Client: How does a nanobody grip a site where hydrophobic side chains lie among charges of both signs? The target is a polymerase beta nucleotidyltransferase domain-containing protein from Flavobacterium.

Target: MLSKSQLHIIIETLKPYHPKKIGLFGSVARNEENIESDIDILFSLHKPIGLFTLSKIHFELEEKLHRKVDLISENGLNKFIKEKVLKEVRYFYEN

Starting nanobody: DVQLVESGGGLVQPGGSLRLSCAASGRTSSIFIMGWFRQAPGKEREFVVAIFKGGVLVDAVSLEGRFTISRDNAKNTVYLQINSLRPEDTAVYYCASLTNRGVIDFDKPSSYNYWGQGTLVTVSS

Consultant: It has to cover nonpolar surface without stranding charged groups away from water or a partner. Every structure and outcome here is a structural model's prediction, plausible but untested by experiment. Numbering runs sequentially along each chain, not by an antibody scheme.

Client: The first design is I33L/V56I/I104D. Binder I33 has no steady contact, and V56 rests on target L24, R90 and F92. Binder I104 lies against target I11, E12 and K15, its backbone hydrogen-bonded to H8.

Consultant: It ranks lower than the start, which remains the parent sequence. The binder's placement becomes uncertain, and no single substitution can be blamed.

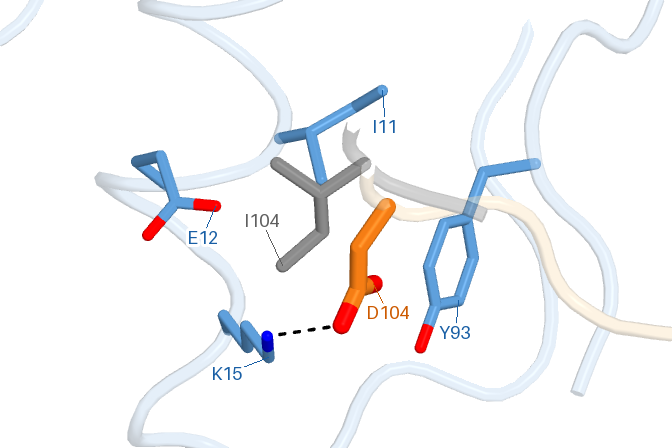
I104D is shown near target I11, E12 and K15, with the old side chain gray, the new one orange and target residues blue. Here and below, any dashes link polar atoms that lie close in one sampled model; the text counts only contacts that most of the models share.

Client: And V58W/R101N/I104A? Besides I104, this alters V58, which touches target K4 and L7, and R101, which meets target E94 through packing, a salt bridge and a backbone hydrogen bond.

Consultant: Predicted affinity falls sharply, and no reliable arrangement emerges. Tryptophan's bulk, the lost charge and alanine's short reach could each contribute.

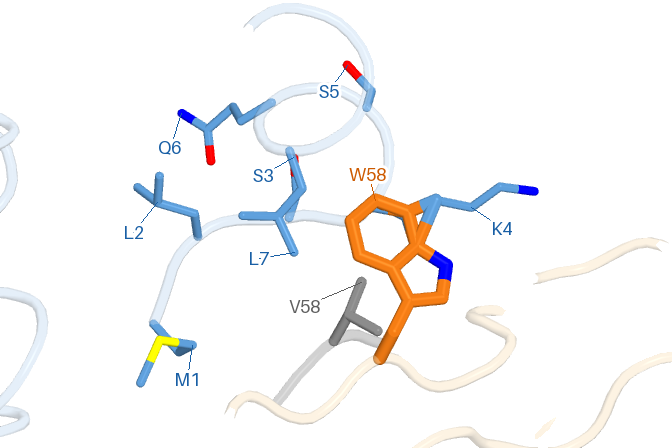
V58W appears beside target K4 and L7.

Client: What about R101K alone, opposite target E94?

Consultant: It ranks lower, with the docking in doubt. Lysine keeps the charge, so arginine's length or its flat, hydrogen-bonding guanidinium group probably matters.

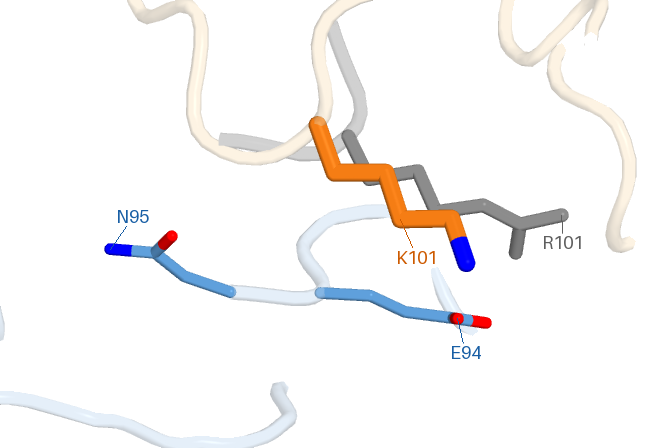
R101K is drawn with target E94 and N95.

Client: And V56I alone, in CDR2 against target L24, R90 and F92?

Consultant: That is a predicted loss. The new contacts are unclear, but valine may already fill this space, leaving no room for another carbon.

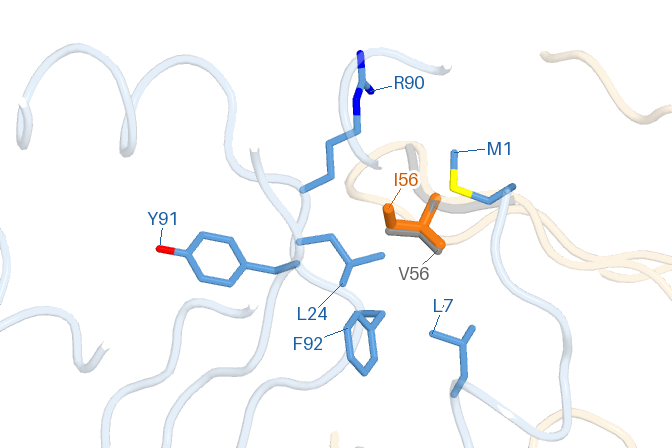
V56I is shown among target L24, R90 and F92.

Client: What if R101T puts threonine across from target E94?

Consultant: The modelled interaction gets weaker and its geometry uncertain. Short, neutral threonine cannot form the salt bridge, which may explain part of the loss.

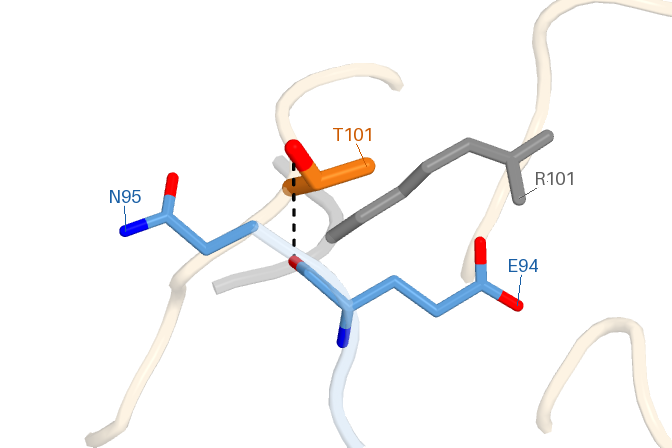
R101T appears near target E94 and N95.

Client: G55K adds a side chain where the binder only grazes target R90.

Consultant: It ranks far lower, without a settled orientation. Lysine may repel that arginine, or the loop may need backbone angles that favor glycine.

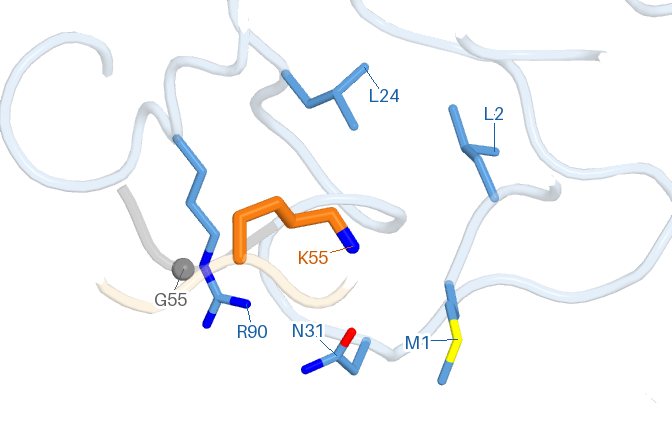
G55K is laid onto the parent's pose near target N31 and R90.

Client: How does V58Q fare against target K4 and L7?

Consultant: It brings a large predicted loss and an ill-defined complex. A longer, polar side chain probably suits neither leucine nor the hydrocarbon stem of lysine.

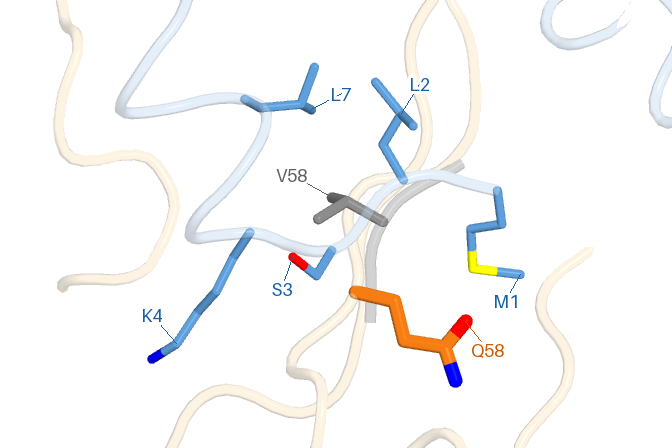
V58Q is overlaid on the parent's pose beside target K4 and L7.

Client: Next is F32Y/L57K/I104D. Binder F32 touches target F92, L57 touches target M1, and I104 sits by target H8, I11, E12 and K15.

Consultant: This ranks higher and becomes the parent sequence. Binder Y32 hydrogen-bonds to the target backbone at F92 and Y93, while K57 still touches target M1. Binder D104 keeps the backbone bond to target H8 and forms a salt bridge with K15, though close to the like-charged E12.

Elsewhere, binder D59 gains a backbone bond with target L2, and binder V61 meets target S3. Binder R101 loses its packing and backbone bond with target E94. The new polar pairings plausibly outweigh the costs, but no substitution is isolated, and I104D also appears in the lower-ranked first design.

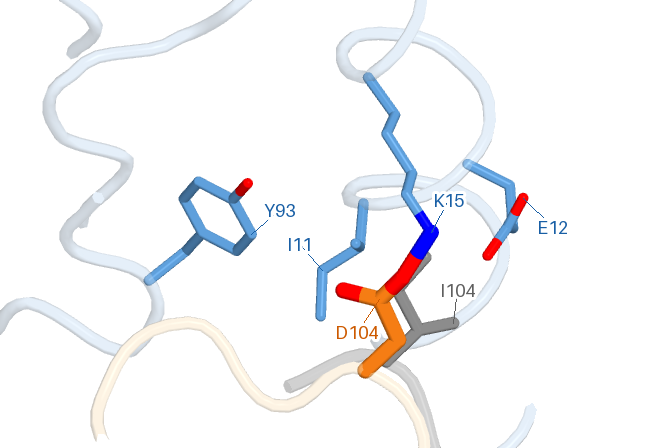
I104D is drawn with target I11, E12 and K15.

Client: What of G55W/D59I/R101N? G55 skims target R90, and R101 pairs with target E94. D59 touches target M1 and bonds backbone to backbone with target L2 and K4.

Consultant: It is far inferior by the score, with no dependable placement. Crowding in CDR2 or the missing salt bridge could be responsible.

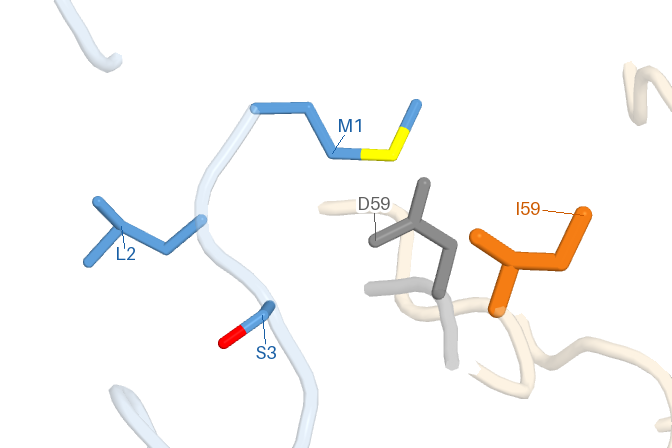
D59I appears beside target M1, L2 and S3.

Client: And G54A, where glycine brushes target R90 and Y91?

Consultant: Predicted affinity rises, and the substitution is carried forward. Alanine settles against both residues, and its backbone hydrogen-bonds to target R90. The methyl probably fills a small gap and may steady the loop.

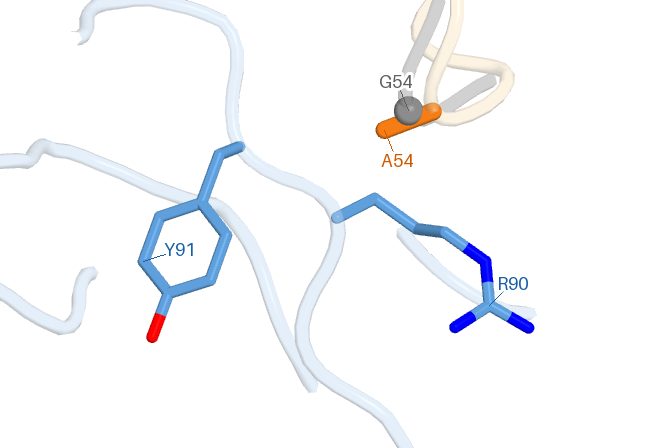
G54A is shown with target R90 and Y91.

Client: Y32L/F52L/K57R changes the tyrosine bonded to target F92's backbone, the phenylalanine on target L7 and F92, and the lysine on target M1.

Consultant: The modelled interaction gets much weaker, and the contacts cannot be trusted. Losing two aromatic rings is a plausible cause, although arginine's effect cannot be separated.

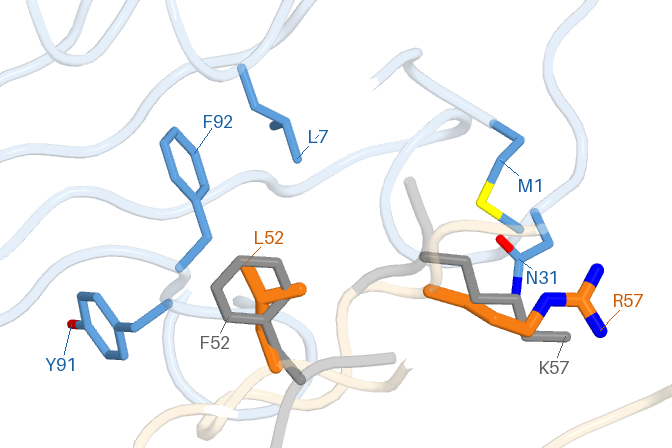
F52L and K57R appear with target M1, L7 and F92.

Client: Does D105S matter, given that the aspartate hardly reaches target H8?

Consultant: It ranks lower. Serine makes no lasting contact, and so small a change at the interface does not explain the result.

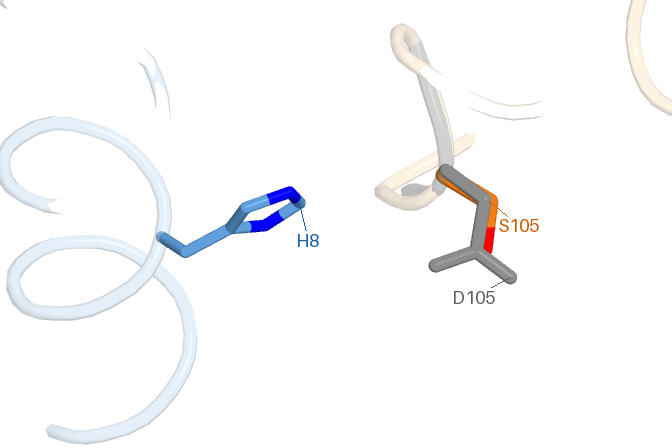
D105S is drawn near target H8.

Client: What about V58L, where valine now nestles against target S3, K4 and L7?

Consultant: Predicted affinity falls steeply, leaving the binding mode unresolved. Since both glutamine and hydrophobic leucine lose, valine's compact, beta-branched shape seems to count beyond its nonpolarity.

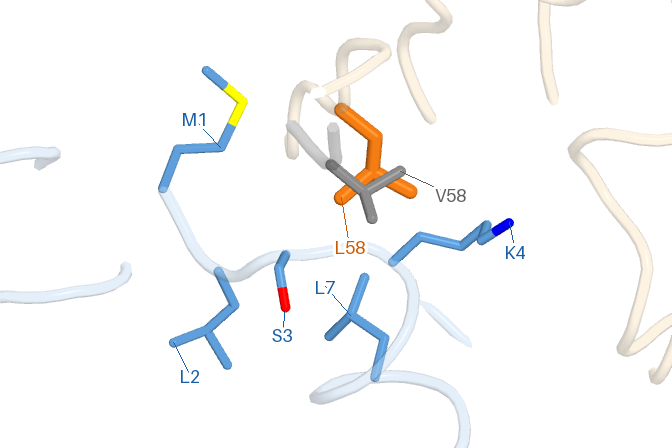
V58L is shown beside target S3, K4 and L7.

Client: Consider F52L/V58A/F106Y. F52 contacts target L7 and F92, V58 contacts target S3, K4 and L7, and F106 contacts target K4, L7 and H8.

Consultant: It ranks far lower, with no clear fit. All three positions border target L7, so disturbed packing there is a reasonable guess.

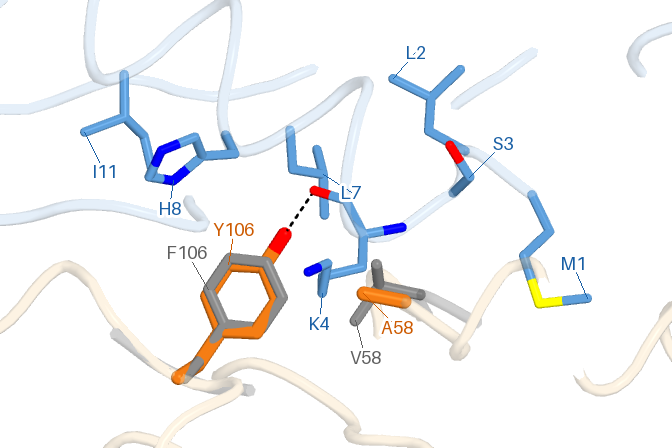
F106Y and V58A appear around target K4, L7 and H8.

Client: And G102A in CDR3, where glycine now only grazes target E94?

Consultant: That is a large predicted gain, giving a new parent sequence. Alanine lies against target Y93 and N95. Binder Y32 trades its bond to target F92's backbone for packing against F92 and E94 and a hydrogen bond to E94. The methyl likely adds contact and helps reseat the binder along this strand.

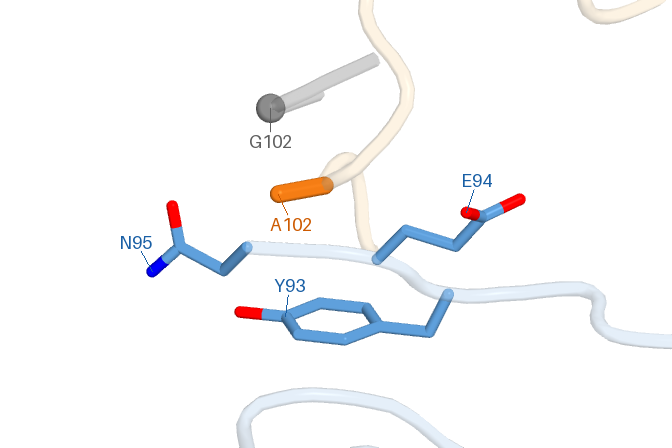
G102A is shown with target Y93, E94 and N95.

Client: How about A54V/G55I/D107Y? A54 rests on target R90, and G55 skims target N31 and R90. D107 lies against target K4 and H8, with a salt bridge to the first and a hydrogen bond to the second.

Consultant: By the score it is far inferior, and its position is unreliable. Branched side chains may crowd the CDR2 turn, while tyrosine gives up the charge pairing.

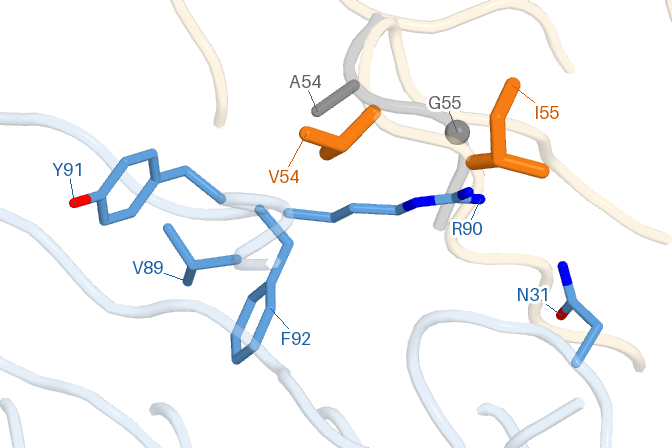
A54V and G55I are laid onto the parent's pose near target N31, R90 and Y91.

Client: Then D59P/R101Q/F106E? D59 has backbone bonds to target L2 and K4, R101 has one to target E94, and F106 covers target K4, L7, H8 and I11.

Consultant: The modelled interaction gets far weaker, with no trustworthy geometry. Proline lacks a backbone NH to donate, and glutamate brings charge to a largely nonpolar patch. Either could hurt, as could losing arginine.

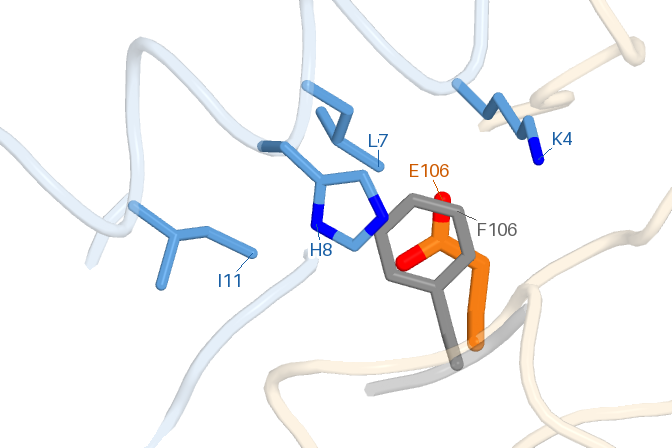
F106E is overlaid on the parent's pose with target K4, L7, H8 and I11.

Client: And D107Q alone, at the aspartate paired with target K4 and H8?

Consultant: It ranks far lower, and the new contacts are uncertain. Glutamine can hydrogen-bond but is neutral and longer, suggesting that a short acidic side chain matters here.

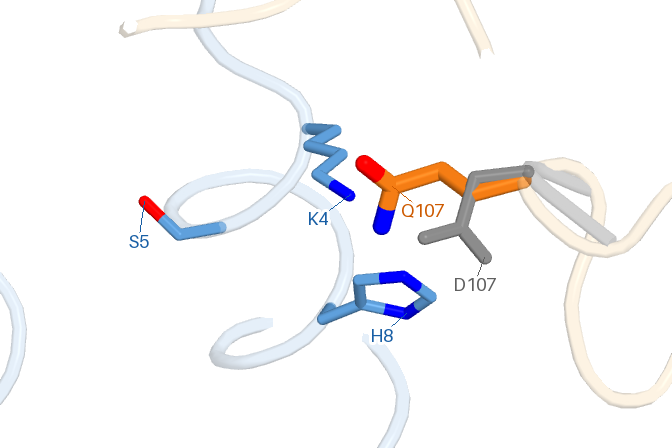
D107Q is laid onto the parent's pose beside target K4 and H8.

Client: Which design comes out best overall?

Consultant: F32Y/G54A/L57K/G102A/I104D, which ranks far higher than the start and has a confidently predicted interface.

Its sequence: DVQLVESGGGLVQPGGSLRLSCAASGRTSSIYIMGWFRQAPGKEREFVVAIFKAGVKVDAVSLEGRFTISRDNAKNTVYLQINSLRPEDTAVYYCASLTNRAVDDFDKPSSYNYWGQGTLVTVSS

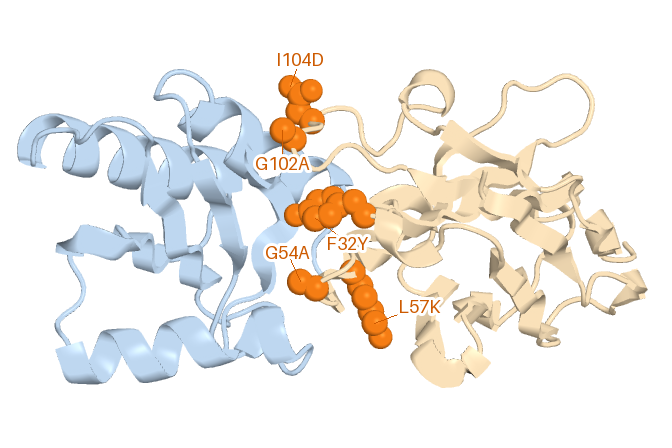
The whole complex shows the target in pale blue and the binder in pale orange, with side chains changed from the start as orange spheres.

Client: So what does this target want from a binder?

Consultant: The predictions favor a closely fitted hydrophobic center. Aromatic binder F52 and F106 and compact V58 surround target L7, while binder V56 meets target L24 and F92. Around that center they favor acidic binder D107 and D104 facing target K4 and K15 respectively, and binder Y32 and R101 at target E94. Binder D59 pairs its backbone with the target's N-terminal segment, and binder K57 touches target M1. Support for Y32, F52, K57, D59, D104 and F106 in the binder rests only on contacts and combined substitutions.

The clearest predicted gains come from single methyl groups, at binder position 54 and especially 102. The predictions argue against enlarging either binder valine, replacing R101 even with lysine, neutralizing D105 or D107, or putting a large side chain at G55.